A leucine on one helix of the target, a DC-UbP/UBTD2 N-terminal domain-containing protein from the CS clade, marks this site. Around it lie another leucine and several small side chains, bordered by acidic ones.

Target sequence: MGCASSTPVEEGTTGSNPFDALPAKEKPTKQYARPKWKSQEPMTLSQLQKKREEFWDTQPHYGGDRNIWDALKAACEADQETAKLLIESAGIIVAAHDMTVCYDERGAKYELPKYVLSEPVNLAKDQ

Starting minibinder: MSKEELVELFVKIVGDEELKEDLLSFSRKQLEKFAKFLKKNRKNKKKMKEYGKIFVRVMIRRHNQ

Here is the predicted structure of the unmutated complex.
């Protein structure tokens, strides 16, 4: 019992969905580079995720705007186009060639360690 | 489509009724930015609700200053 088959339901042959009513104007967007880095000791994805979680939980207590921190976290997790939309809409200024140094429009500084911005090149397999 | 109808559509797409009053406060230009966001995230419904809230909050913070 229990045929749990995943099915490809994303054909999109019918044209009357709510997304069709949305504006479609786009222009070229620049991408934010993500740093390349190597961890001093190999870490697993689980260890990386825990380290990221601790960062995002801790940093807003020391300063900055919670909405900006939430936007930065979302930008780090999202694809490049969504990240750009979040950053631009929040008024976040990316001061480094990667996203490691950002400011909000009031001049507050947000420093992002490389481990929240990208996976290390030597990511280890989970146990 | 009226502003109220567009907002109801956005609320239905995101799945969060709490955004309704915030979205009603947006200008047409802000609503167009939100529409672009929704189109880019149309395949990720779980993240659409999470990111939609953040998107609305940062737009309110910035625009209503």
């Amino acid at each position: 019992m229990g045929c749990a088959s995943s099915t490809p339901v994303e054909e999109g042959t019918t044209g009357s969905n709510p997304f069709d009513a949305l504006p479609a104007k786009e222009k070229p967007t620049k991408q934010y580079a993500r740093p390349k880095w190597k961890s001093q000791e190999p870490m697993t994805l689980s260890q990386l995720q825990k380290k990221r979680e601790e960062f995002w939980d801790t940093q807003p207590h020391y300063g900055g705007d919670r909405n900006i921190w939430d936007a930065l976290k979302a930008a780090c997790e999202a694809d490049q186009e969504t990240a750009k939309l979040l950053i631009e809409s929040a008024g976040i200024i990316v001061a480094a060639h990667d996203m490691t140094v950002c400011y909000d429009e009031r001049g507050a500084k947000y420093e992002l360690p490389k481990y929240v911005l990208s996976e290390p090149v030597n990511l280890a397999k989970d146990q | 489509m009226s502003k109220e109808e567009l907002v109801e559509l956005f609320v239905k797409i995101v799945g969060d009724e709490e955004l309704k009053e915030d979205l009603l406060s947006f200008s047409r230009k802000q609503l167009e930015k939100f529409a672009k966001f929704l189109k880019k995230n149309r395949k990720n419904k779980k993240k659409m609700k999470e990111y939609g809230k953040i998107f609305v909050r940062v737009m309110i913070r910035r625009h209503n200053q």

Every structure and binding outcome here comes from computer prediction, not from measurement.

That leucine is target L85. The 65-residue binder lays helix 3 against target T82 and L85, while helix 4 runs from target A78 toward D65 and E105. Helix 1 meets target P18 and F19. Each mutant is made from and compared with the incumbent, the best design so far.

The first mutant changes K to R at position 36, F to M at position 55 and R to L at position 62, and predicted binding is far weaker. The original residues touch target L85, L86 and S89 and form a salt bridge with E105, which leucine cannot do. No reliable pose emerges, so the blame cannot be divided.

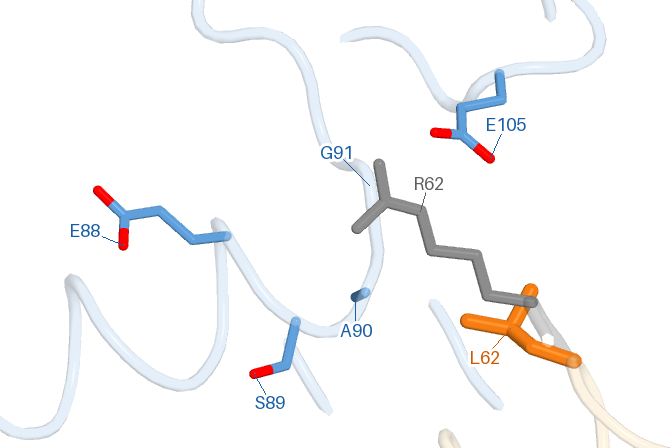
R (gray) to L (orange) at position 62, laid onto the earlier pose, with target E88 and E105 in blue. Dashes in these pictures mark polar contacts in a single prediction; the text counts only contacts that most of the models share.

Changing R to H at position 42 leaves predicted affinity about the same, and the incumbent stays. This loop residue gives up its contact with target F19, which apparently contributes little.

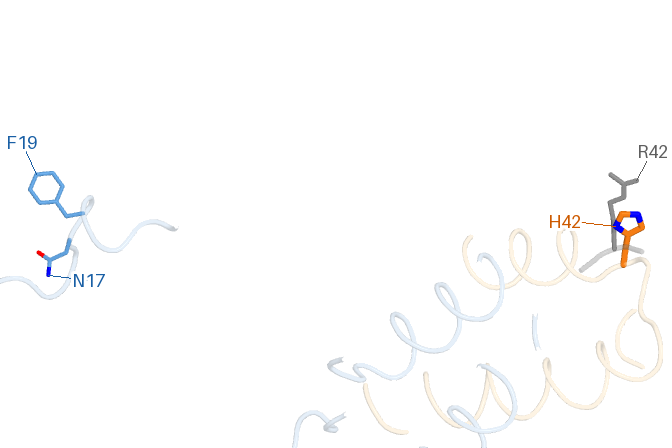
R to H at position 42, beside target N17 and F19.

Together, Y to R at position 51, I to K at position 54 and R to K at position 62 are predicted to destabilize the complex severely. Binder Y51 and I54 cover target A71, A74 and A78, and alanines offer a charge little compensation for leaving water. That is a plausible cause, though the mutant cannot be placed with confidence.

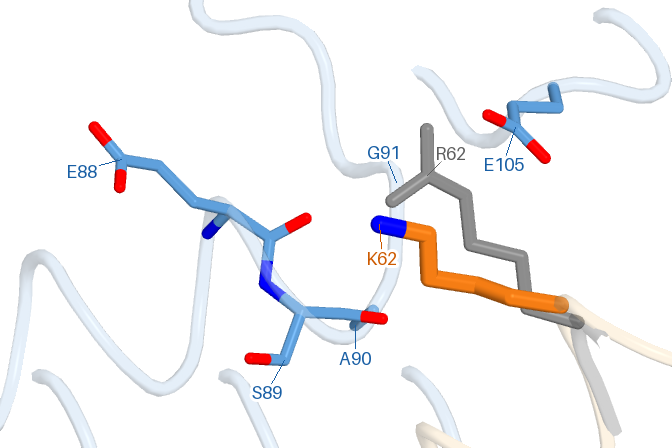
R to K at position 62, laid onto the earlier pose near target E88 and E105.

With L to A at position 9 and F to Y at position 10, the mutant outperforms in silico and becomes the incumbent. In helix 1, A9 still touches target P18. Where F10 only grazes target L22, Y10 rests on P18 and hydrogen-bonds to its backbone. The added hydroxyl may explain the gain, but neither substitution is tested alone.

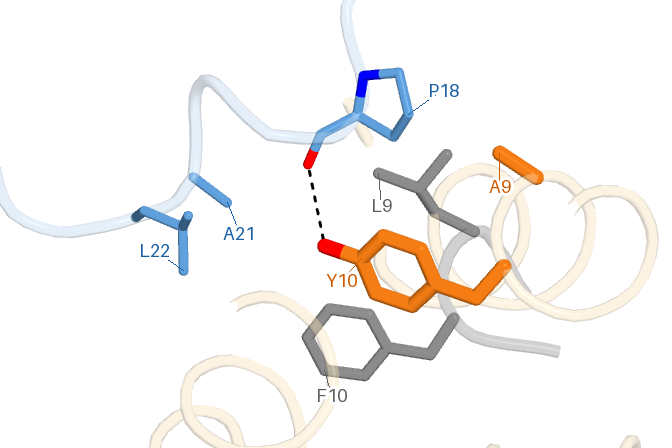
L to A at position 9 and F to Y at position 10, near target P18 and L22.

Substituting A to G at position 35 makes little difference to predicted binding and is not kept. Losing the methyl group loosens this helix 3 contact with target L22. Elsewhere, binder I13 gains target F19 while binder Y51 leaves target A78, perhaps an even trade.

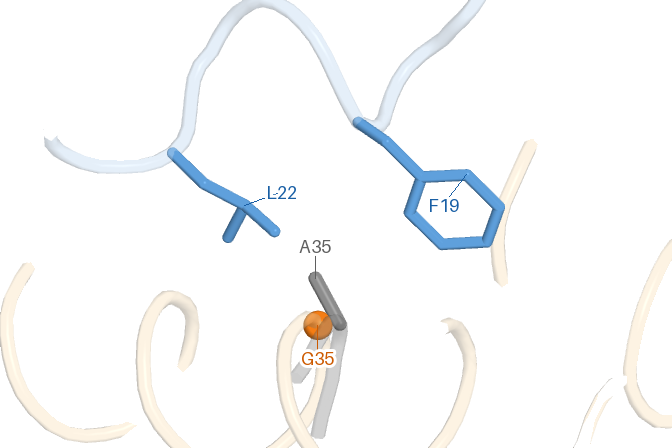
A to G at position 35, beside target F19 and L22.

Predicted affinity decreases with M to E at position 1 and Y to L at position 51. The binder's first residue lets go of target P18. Binder Y51 spans target A74, A78 and T82, whereas the smaller leucine scarcely reaches A74, and binder F37 also loses T82. Reduced coverage is a likely cause.

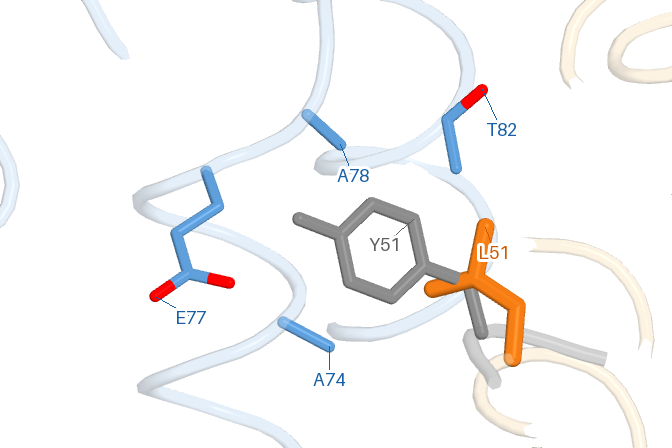
Y to L at position 51, facing target A74, A78 and T82.

Q to S at position 65 is about neutral in silico, so glutamine stays. At the binder's tip, either side chain merely brushes target R106.

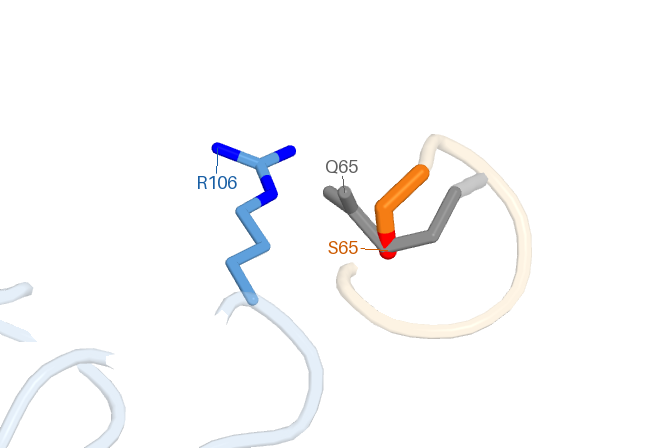
Q to S at position 65, near target R106.

The pairing of E to D at position 32 and R to F at position 57 is expected to hurt badly. In the incumbent, E32 touches target P23 and R57 forms a salt bridge with target D70. Phenylalanine cannot replace that charge, but without a dependable pose this explanation is tentative.

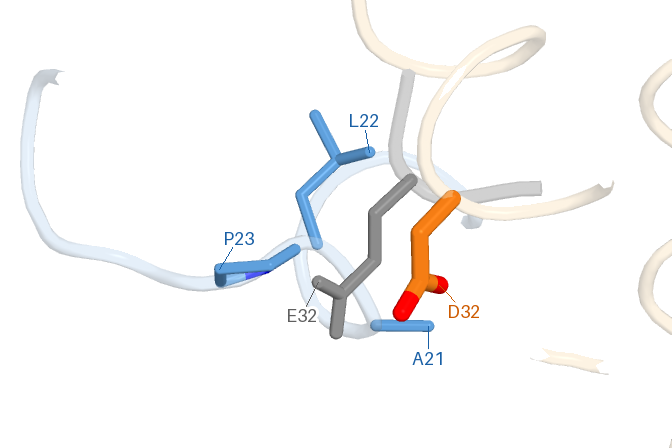
E to D at position 32, near target L22 and P23.

F to I at position 37 makes predicted binding far stronger, giving a new incumbent. Phenylalanine meets only target T82, while isoleucine reaches T82, L85 and L86 from helix 3. Binder K33 and K40 gain target L85 and D79 respectively, although binder F55 cedes both leucines. This lone substitution earns the credit, probably because a compact, branched side chain fits the patch better than a flat ring.

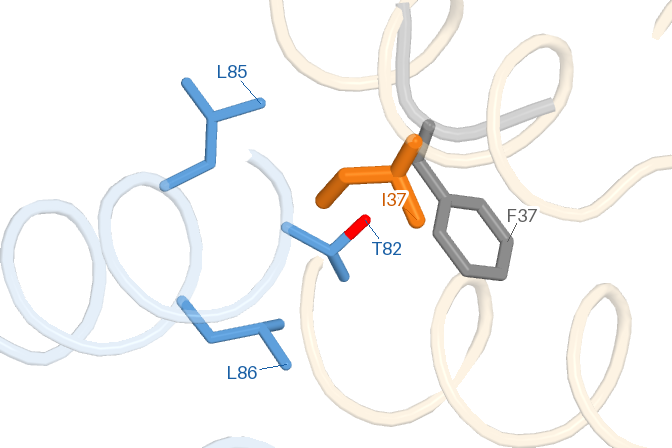
F to I at position 37, against target T82, L85 and L86.

Predicted affinity hardly moves with K to R at position 39, which is not retained. Neither side chain holds a lasting contact with the target.

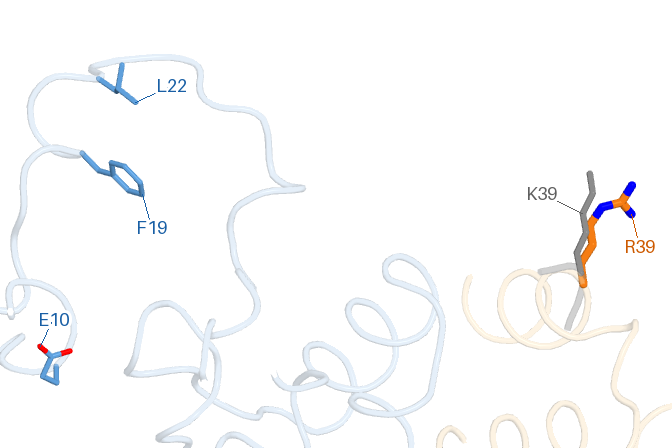
K to R at position 39, with target E10, F19 and L22.

A mutant carrying K to Y at position 33 and I to T at position 37 greatly underperforms in silico. Binder Y33 keeps target L85 and adds P23, but binder T37 retains only target T82. The pose shifts and other contacts drop away, including binder K36 with L85. Threonine is branched like isoleucine, yet may be too small and polar for the leucine pair.

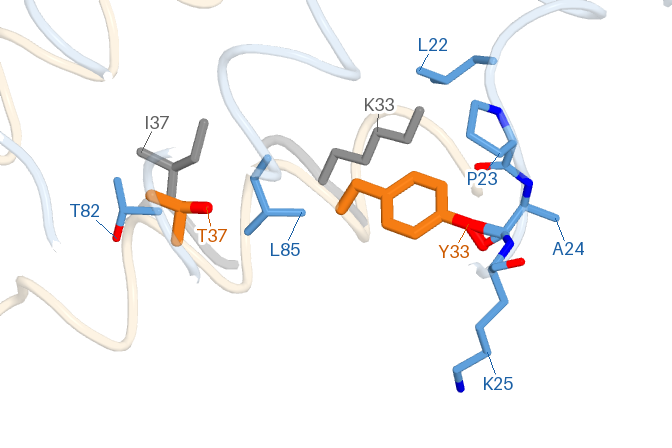
K to Y at position 33 and I to T at position 37 near target T82 and L85, with the old binder laid onto the new pose.

N to F at position 41 with R to V at position 57 sharply decreases predicted affinity. Position 41 trades a hydrogen bond to target T82 for packing against L86. Valine loses the arginine's hydrogen bond to target N67 and salt bridge with D70, and the binder shifts. The new nonpolar contact seems poor compensation for these polar pairings.

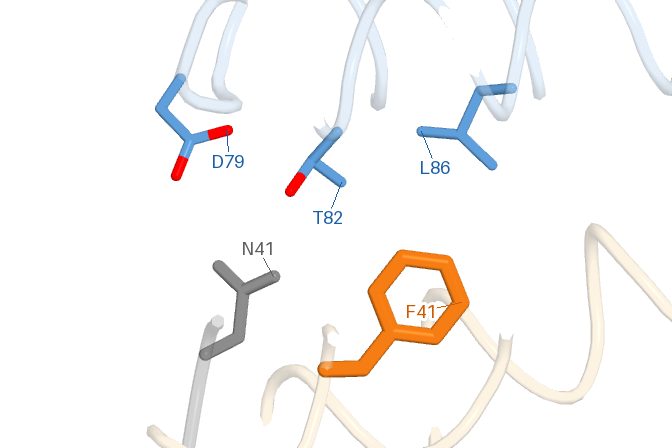
N to F at position 41, near target T82 and L86.

Predicted binding is weaker after E to R at position 32, A to E at position 35 and F to N at position 55. The first two positions have no stable target contact before or after. Binder N55 hydrogen-bonds to target S89 where the ring used to pack, and binder R61 loses target N67. A new hydrogen bond need not repay lost packing.

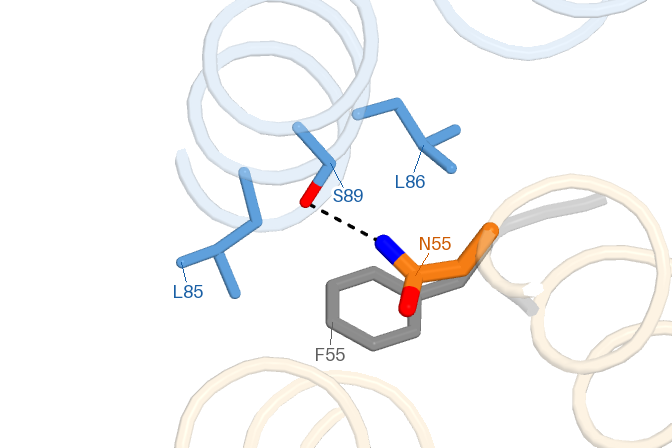
F to N at position 55, near target L86 and S89.

Combining M to P at position 1, M to T at position 59 and R to Y at position 62 is predicted to stabilize the complex, and all three enter the incumbent. Position 1 stays free of the target, and position 59 loosens its contact with target S89. Binder Y62 gives up a hydrogen bond to the target E88 backbone and the E105 salt bridge, lying instead across A90, G91 and E105. A ring may suit the surface these small residues leave open, though its effect is not isolated.

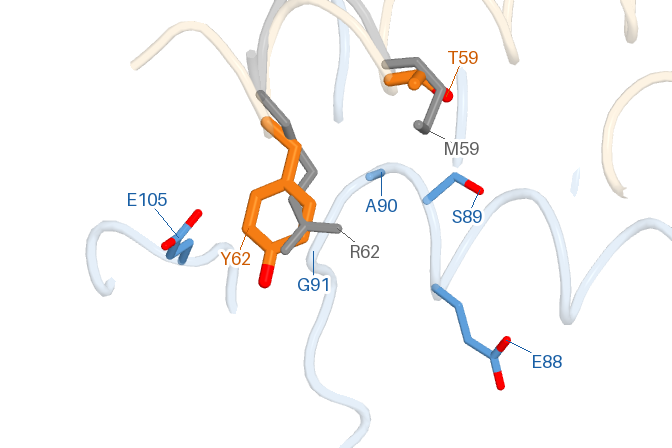
R to Y at position 62 and M to T at position 59, near target S89, G91 and E105.

F to I at position 55, V to A at position 58 and Q to K at position 65 make predicted binding much weaker. Binder I55 keeps target L86 and S89 and adds A90, but binder A58 loses S89 and A90. Lysine drops the hydrogen bond that Q65 now makes to target E105. The pose shifts, possibly because alanine leaves helix 4 undersupported.

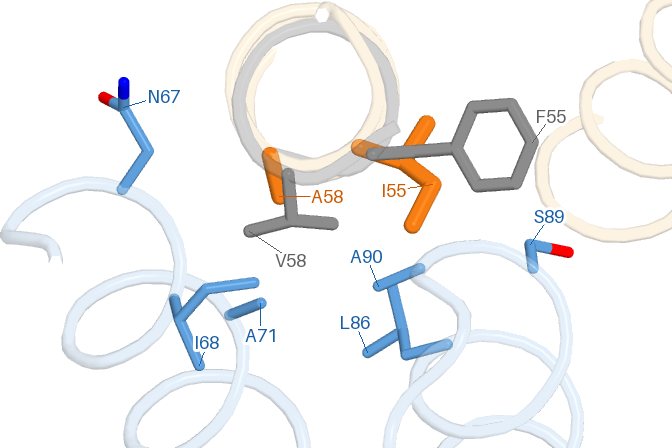
V to A at position 58 and F to I at position 55 near target S89 and A90, with the old binder laid onto the new pose.

The mutant with E to A at position 50, R to E at position 57 and Y to R at position 62 underperforms in silico. Alanine removes a negative charge near target E77, but binder E57 places one beside target D70, replacing a salt bridge. Binder R62 recovers its earlier polar contacts, while binder R61 loses target I68 and D104. The charge reversal is a reasonable suspect, as is losing the ring.

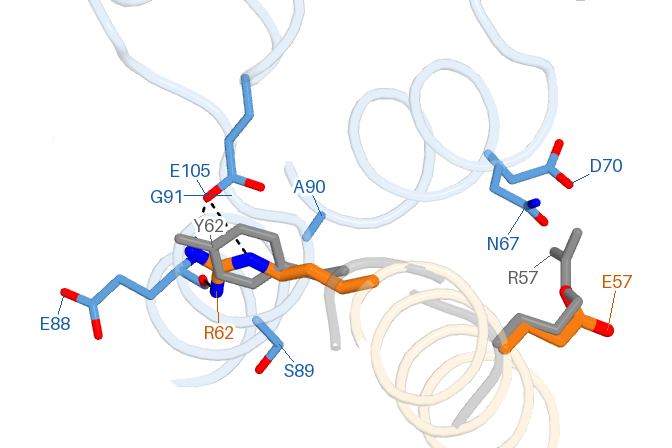
Y to R at position 62 and R to E at position 57 near target E105 and D70, with the old binder laid onto the new pose.

Predicted affinity falls steeply with I to F at position 37, N to Y at position 41 and R to Y at position 57. Bulky rings replace the residues that engage the target's leucine pair, T82, N67 and D70. No trustworthy pose shows what they do, but the result agrees with the earlier preference for isoleucine at position 37.

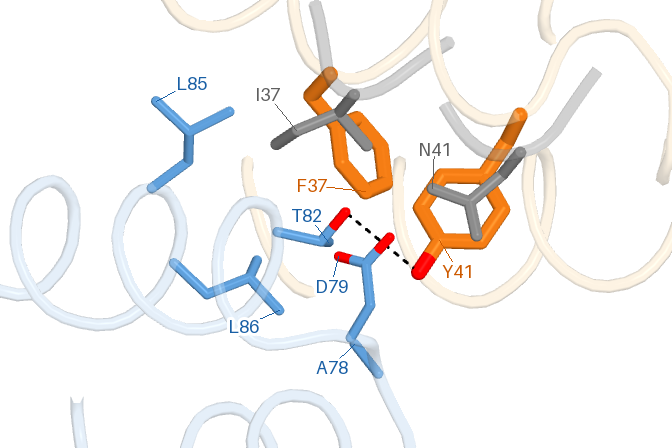
I to F at position 37 and N to Y at position 41, near target T82, L85 and L86.

K to L at position 33 is expected neither to help nor to hurt, and lysine remains. Both residues lean on target L85, suggesting that this contact uses the side chain's carbons more than its charge.

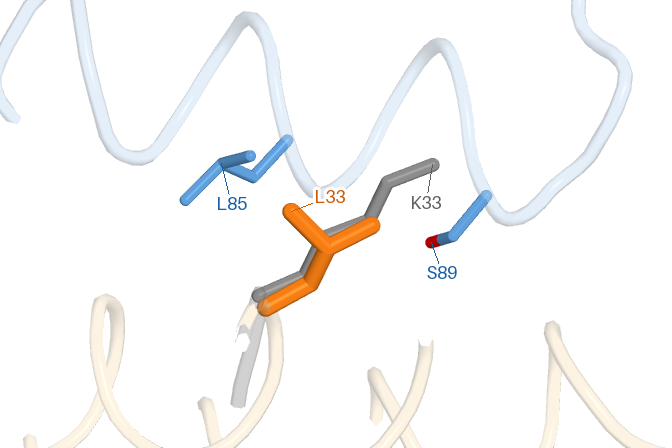
K to L at position 33, beside target L85 and S89.

The best design overall carries P1, A9, Y10, I37, T59 and Y62. Its interface is confidently modelled, and its predicted binding is far stronger than that of the starting design.

Final sequence: PSKEELVEAYVKIVGDEELKEDLLSFSRKQLEKFAKILKKNRKNKKKMKEYGKIFVRVTIRYHNQ

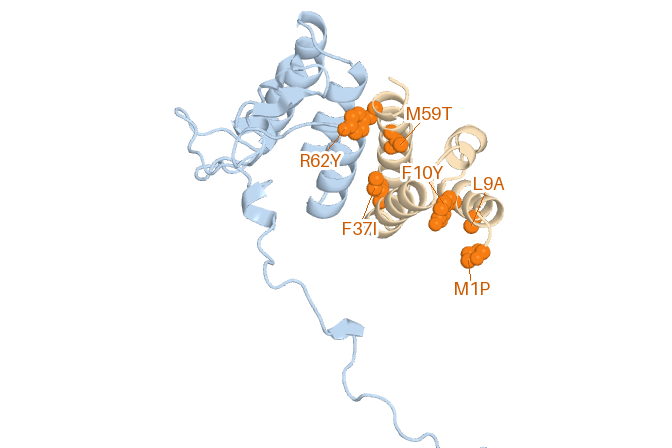
The final complex, with the target pale blue, the binder pale orange and side chains that differ from the start as orange spheres.

The predictions favor a binder whose helices 3 and 4 fit a nonpolar center and answer its acidic rim. The clearest preference is isoleucine at position 37, against target T82, L85 and L86. Evidence elsewhere comes from combined substitutions and is less certain. It favors rings at positions 51, 55 and 62, over target A74 and A78, L86 and S89, and A90 and G91 respectively, with branched nonpolar residues at 54 and 58.

Among polar contacts, the favored design pairs binder N41 with target T82 and binder R57 with target N67 and D70. Every mutant replacing R57 fares worse in silico, though none changes it alone. Salt bridges from binder K40 to target E81 and binder R61 to target D65 and D104 complete the rim, but are untested. Binder positions 33, 39, 42 and 65 tolerate the single substitutions tried. The predictions argue against phenylalanine at position 37, small or polar replacements in the packed center, and a negative charge facing target D70.